The target is a DUF433 domain-containing protein from Pseudomonadota.

Target sequence: MTDWTTCAAVERNPRKISGAWAFTGTRVPVYALFENLESGATVSDFLEWYPEVQDWQVMAVLKHEAEYFKTPDGE

Starting nanobody, numbered sequentially along the chain: EVQLVESGGGLVQAGGSLRLSCAASGFTSNFLVEGWYRQAPGKQRVVVASILINDITEYPDSVKGRFTISRDNAKNTVYLQMNSLKPEDTAVYYCAKFSISRDGKKHWGQGTQVTVSS

A model of the two together, with the target as the first chain:
């Protein structure tokens, strides 16, 4: 499970988006990125559709999630 | 069911090159991260190259500058170009892919042996 508390590109506000993690300075939830990518959209598509989200924020989120990949599955 | 098939391993002399391939089939979503691990006898399996869905690549210092990961999405294939091989690169090389699914499953290939003779 991803711990977003150490990711500078995102923030959580209990009063916004039902307390979901969102890209800092926007109302765009982090899960929207993953849902769009899962459906076949590219990062470029996402940035075009959500212009308030900056490229560095998407890169930070993807790198943060990818840290799980670098460790072997729990053995 | 996702299937990953590695190929391209073998015996090569130090200083030589090899190119590994990993073809994927049966997948139901895009992969967030694709990469290569290796496991030498008696050692833990460690990552040697990764490529994110946005094409950012990462390498540990031990192979940086010598190994290059690349991807051909039209063929659902990821490659590892290994140059300037050293005997210490001798290992079983595994490809792995991490799904963008709700459960974040990591999928593994069967492994391909790379042996670098001095």
């Amino acid at each position: 499970m991803t711990d977003w508390t150490t990711c500078a590109a995102v923030e959580r506000n209990p009063r916004k988006i039902s307390g979901a993690w969102a890209f800092t300075g926007t109302r765009v939830p982090v899960y929207a990125l993953f849902e769009n990518l899962e459906s076949g959209a590219t990062v470029s598509d996402f940035l075009e559709w959500y212009p308030e989200v900056q490229d560095w924020q998407v890169m930070a989120v993807l790198k943060h999630e990818a840290e799980y990949f670098k460790t072997p599955d729990g053995e | 069911e996702v299937q990953l098939v590695e190929s391209g391993g073998g015996l090569v002399q130090a200083g030589g090159s090899l190119r590994l391939s990993c073809a994927a089939s049966g997948f139901t979503s895009n992969f967030l991260v694709e990469g290569w691990y290796r496991q030498a006898p008696g050692k833990q399996r460690v990552v040697v190259a990764s490529i994110l869905i946005n094409d950012i690549t990462e390498y540990p210092d031990s192979v940086k500058g010598r190994f290059t990961i690349s991807r051909d999405n039209a063929k659902n294939t990821v490659y590892l170009q290994m140059n300037s091989l050293k005997p210490e690169d001798t290992a079983v090389y595994y490809c792995a892919k991490f799904s963008i699914s709700r459960d974040g499953k990591k999928h593994w290939g069967q492994g391909t042996q790379v042996t670098v003779s001095s």

All structures and effects on binding are a prediction model's best guesses, not measurements.

S101T, applied to the starting nanobody, yields a binder of about the same predicted affinity. Position 101 is in CDR3, and both serine and threonine only graze the target's E38, so the added methyl group seems to have little to do.

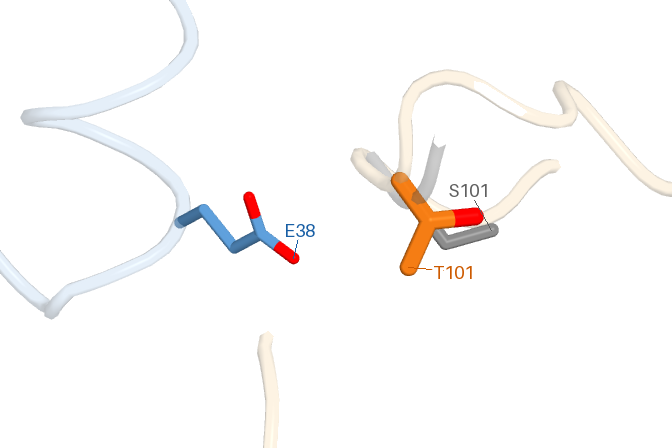
S101T, with the old side chain in gray, the new one in orange and the target's E38 in blue. Here and below, any dashes link polar atoms that lie close in one sampled model; the description keeps to bonds found in a majority of the models.

Next door in CDR3, I100L is predicted to be neutral for binding. Isoleucine lies against the target's L37 and E38, while leucine keeps only the L37 contact. Touching E38 from here appears to be dispensable.

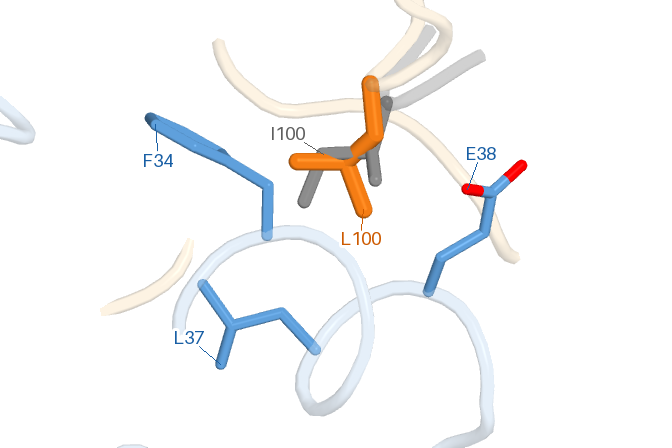
I100L beside the target's F34, L37 and E38.

According to the model, I56L in CDR2 leaves binding essentially unaffected. The side chain trades a contact with the target's M59 for one with K63. Both offer a nonpolar stretch to lean on, which may make this an even exchange.

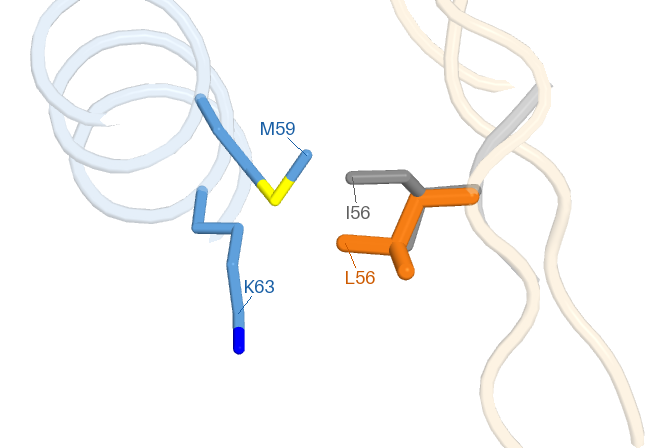
I56L with the target's M59 and K63.

Against the starting design, the K106R variant ties on predicted affinity. This CDR3 lysine hydrogen-bonds to the target's backbone at F69 and T71 and also rests against F69. Arginine, another long, positively charged donor, does the same.

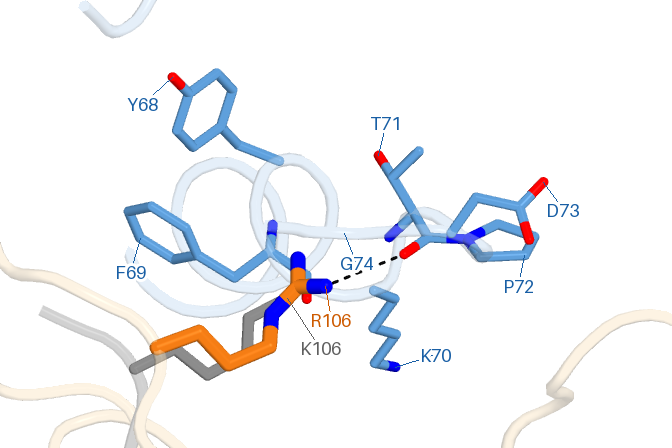
K106R alongside the target's stretch from Y68 to G74.

G104L yields a binder computed to be on a par with the start. The CDR3 glycine has no consistent contact, and leucine merely brushes the target's T2, E65 and Y68, probably burying too little surface to matter.

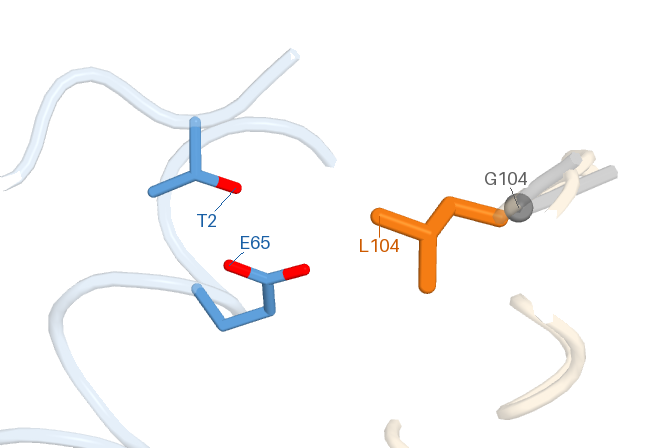
G104L near the target's T2 and E65.

S101F is predicted to neither help nor hurt. The ring makes fuller contact with the target's E38 than serine does, but a charged glutamate is presumably an unrewarding partner for a hydrophobic group.

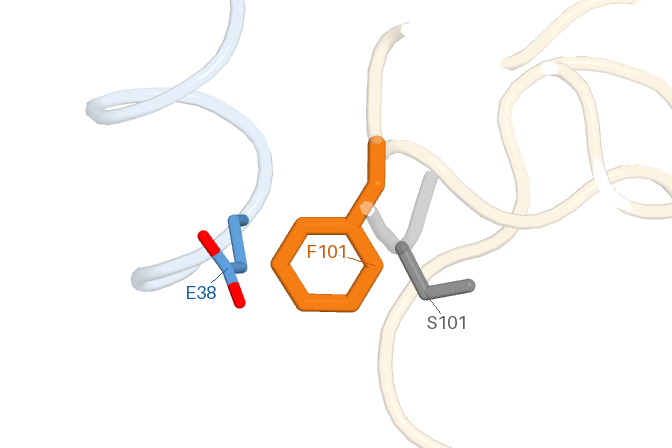
S101F next to the target's E38.

In the model, V33L in CDR1 leaves binding about where it was. Valine touches the target's A66 and F69, whereas leucine touches A66 and K70, swapping one neighbor for another. None of the changes up to here is carried forward.

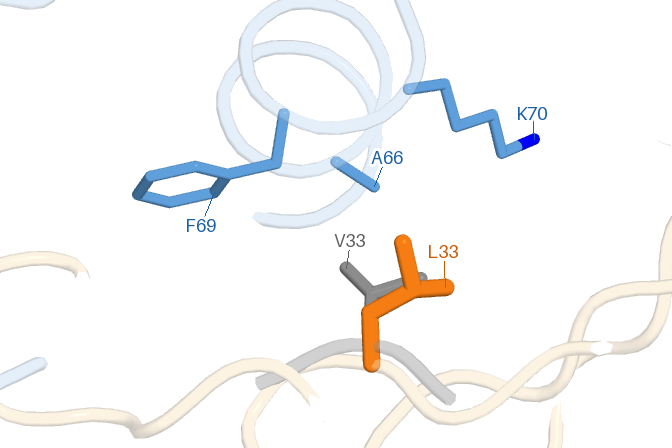
V33L with the target's A66, F69 and K70.

Against the start, the R102Y variant wins on predicted affinity and becomes the best design so far. The contacts at this CDR3 position don't explain why, since both residues only skim the target's E38.

The differences lie elsewhere. The binder's N30 gains a backbone-to-backbone hydrogen bond with E38, S99 hydrogen-bonds to the same glutamate and I53 settles against it, while I100 loses touch with the target's L37 and E38. The benefit may therefore come indirectly, from how the loops sit.

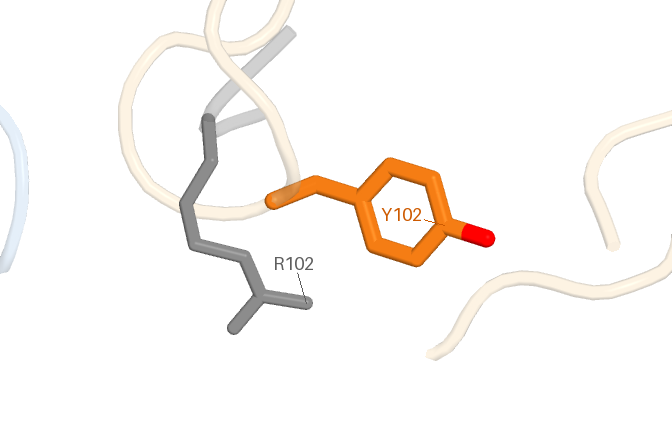
R102Y, with no target residue close enough to be drawn.

F98R, added to the R102Y design, yields a tighter predicted binder and is kept. The CDR3 phenylalanine lies against the target's Y68 and F69. Arginine retains the F69 contact and adds a salt bridge to the target's E65, so it plausibly suits a spot where a ring and an acid sit close together on a helix.

The surroundings shift too. The binder's Y102 now hydrogen-bonds to the target's W4 and I100 regains its contacts, while N30 and I53 let go of the target's E38.

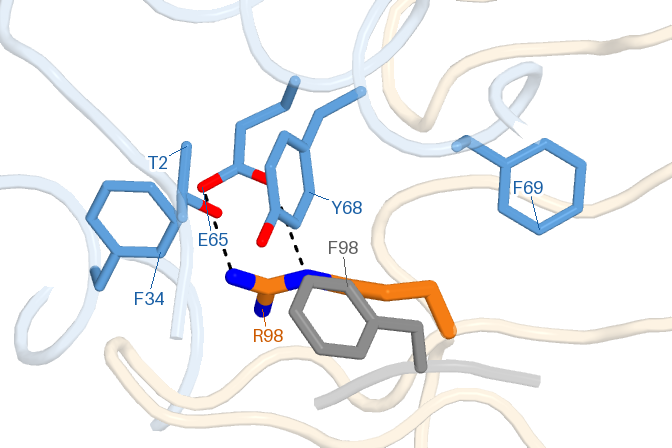
F98R among the target's T2, F34, E65, Y68 and F69.

Applied to this double variant, R98W is predicted to be detrimental to binding. Tryptophan spreads over the target's E65, Y68 and F69 but cannot form the salt bridge. The neighboring contacts largely shift back, and the binder's Y102 loses its hydrogen bond to the target's W4. Broader packing apparently does not make up for these losses.

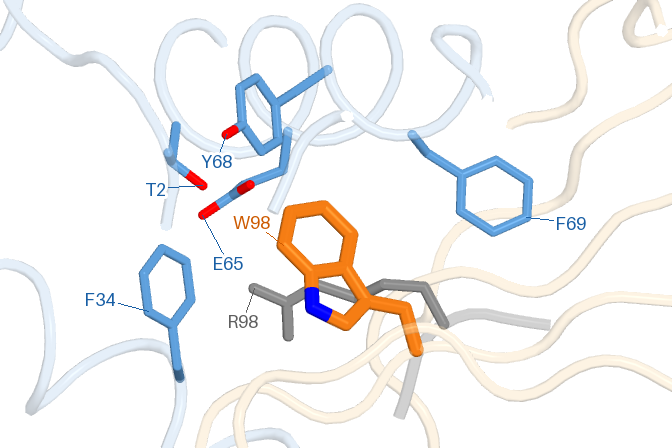
R98W with the target's T2, F34, E65, Y68 and F69.

According to the model, R98L sharply decreases binding. Leucine still touches the target's F69, but the salt bridge to E65 disappears with no other contacts changing. This is cleaner evidence that the charge pair matters, and R98 stays.

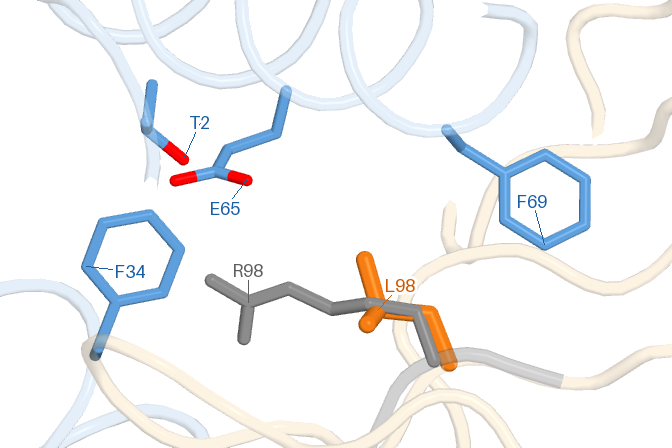
R98L near the target's T2, F34, E65 and F69.

Against the best design so far, the K106E variant loses heavily on predicted affinity. Lysine here lies against the target's F69 and donates a hydrogen bond to its backbone. The model cannot place the glutamate variant reliably, so there are no new contacts to compare. A likely problem is that a carboxylate cannot donate to backbone carbonyls and would repel them.

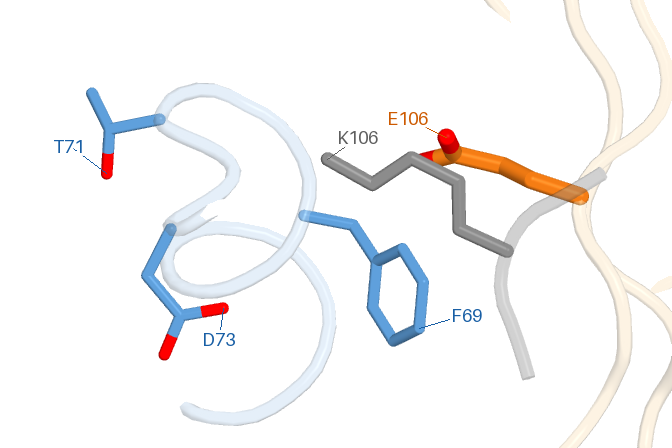
K106E with the target's F69, T71 and D73.

S50M in CDR2 yields a binder that is expected to hold the target more tightly. Serine reaches only the target's F69, while methionine spans A66, F69 and K70. The longer, flexible, nonpolar side chain probably fills space along that helix face. It joins R98 and Y102 in the best design so far.

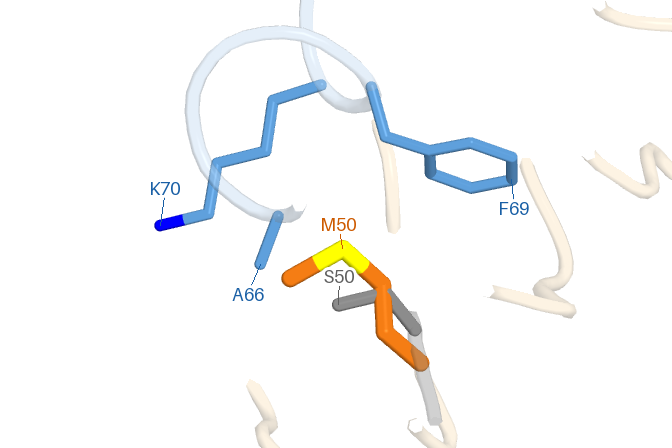
S50M beside the target's A66, F69 and K70.

On this triple variant, L32R in CDR1 is predicted to be very damaging. Like leucine, arginine contacts the target's F34 and E65, and it even adds a salt bridge to E65. The binder's R98 also picks up the target's Y68, but Y102 loses both its hydrogen bond and its packing with the target's W4. Perhaps a second arginine near E65 crowds the site and displaces CDR3, costing more than the salt bridge returns.

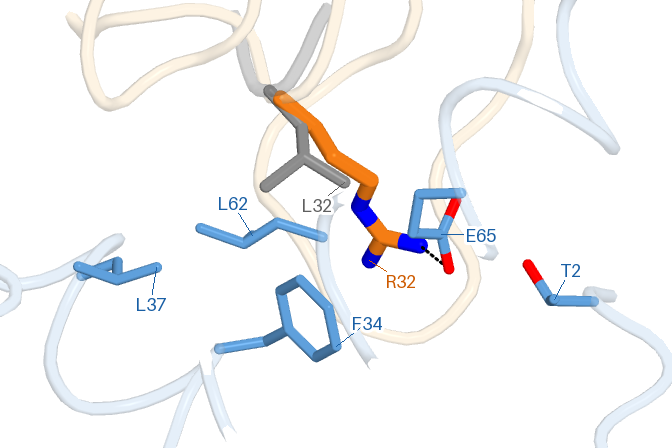
L32R among the target's T2, F34, L37, L62 and E65.

In the model, Y102S greatly weakens binding. By now the tyrosine nestles among the target's W4, V30, Y31 and F34 and hydrogen-bonds to W4. Serine keeps no lasting contact, presumably because it is too short to reach this largely aromatic patch.

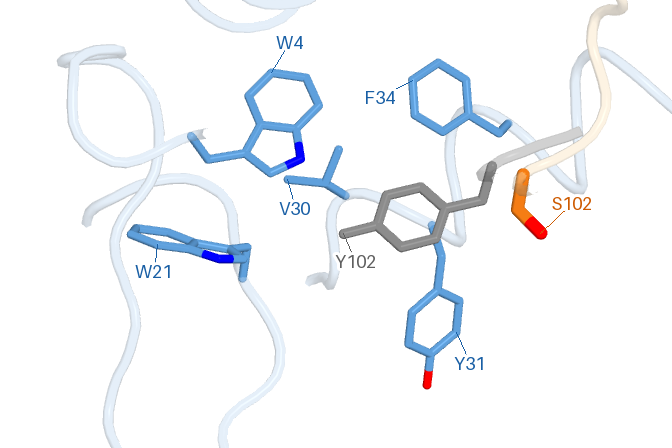
Y102S with the target's W4, W21, V30, Y31 and F34.

The Y102R variant, which restores the starting residue, loses to the best design so far by a wide margin in predicted affinity. Arginine reaches the target's Y31 and F34 but misses W4 and V30. Together with the serine result, this suggests that neither length nor a hydroxyl alone can replace the tyrosine.

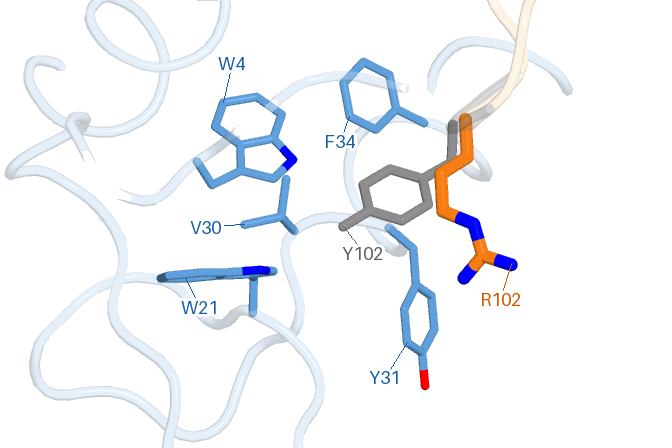
Y102R beside the target's W4, W21, V30, Y31 and F34.

S101T, now applied to the triple variant, yields an equivalent binder in the prediction and is not kept. Either residue makes only glancing contact with the target's F34 and E38, so the position still looks peripheral.

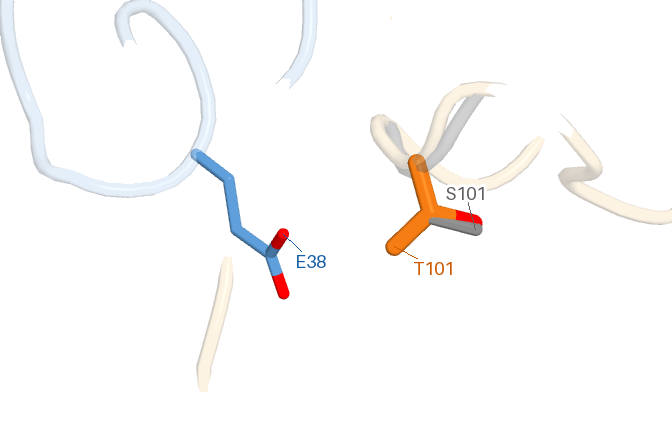
S101T in the triple variant, near the target's E38.

K106M is predicted to be strongly detrimental to binding. Methionine preserves the contact with the target's F69 but gives up the backbone hydrogen bonds to F69 and T71. The binder's I53 also moves from the target's L37 to L62, and Y102 loses the target's V30. Since arginine is tolerated at 106 in the starting design, while glutamate and methionine fare badly in later ones, a positively charged donor is probably what counts.

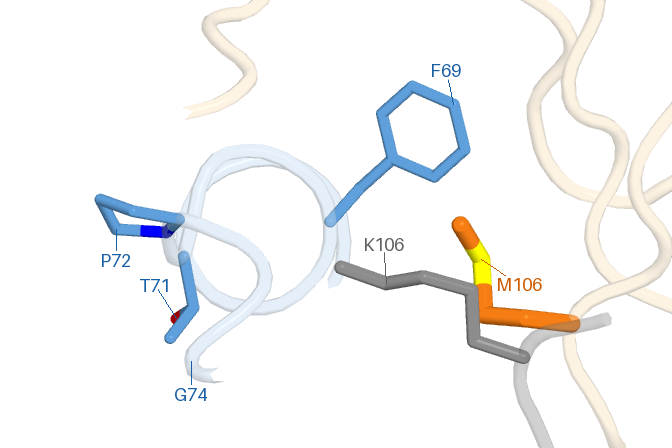
K106M with the target's F69, T71, P72 and G74.

The best design overall carries S50M, F98R and R102Y. Its predicted binding is far better than that of the start, and its interface is modelled with confidence.

Final sequence: EVQLVESGGGLVQAGGSLRLSCAASGFTSNFLVEGWYRQAPGKQRVVVAMILINDITEYPDSVKGRFTISRDNAKNTVYLQMNSLKPEDTAVYYCAKRSISYDGKKHWGQGTQVTVSS

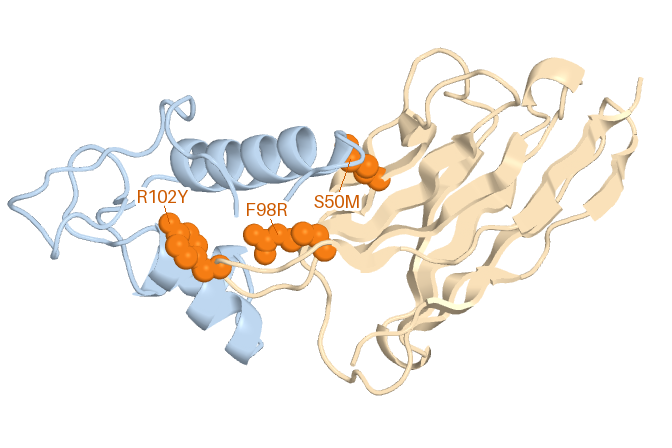
The whole final complex, with the target in pale blue, the binder in pale orange and the side chains that differ from the start as orange spheres.

The predictions favor a binder that surrounds the target's F69 and anchors that patch with well-placed polar groups. On the binder, this means arginine at 98 to pair with the target's E65, and lysine or probably arginine at 106 to bond with the target's backbone at F69 and T71. Methionine at 50 covers the target's A66, F69 and K70, alongside the binder's framework Y37, which is not varied here.

The other key patch is the target's W4, V30, Y31 and F34. There the predictions favor tyrosine at binder position 102, offering both a ring and a hydrogen bond, with leucine kept at 32.

They disfavor a hydrophobic replacement for the binder's R98, an acidic or nonpolar residue at 106, serine or arginine at 102, and arginine at 32 despite its salt bridge. The changes tried at binder positions 33, 56, 100, 101 and 104 make little predicted difference.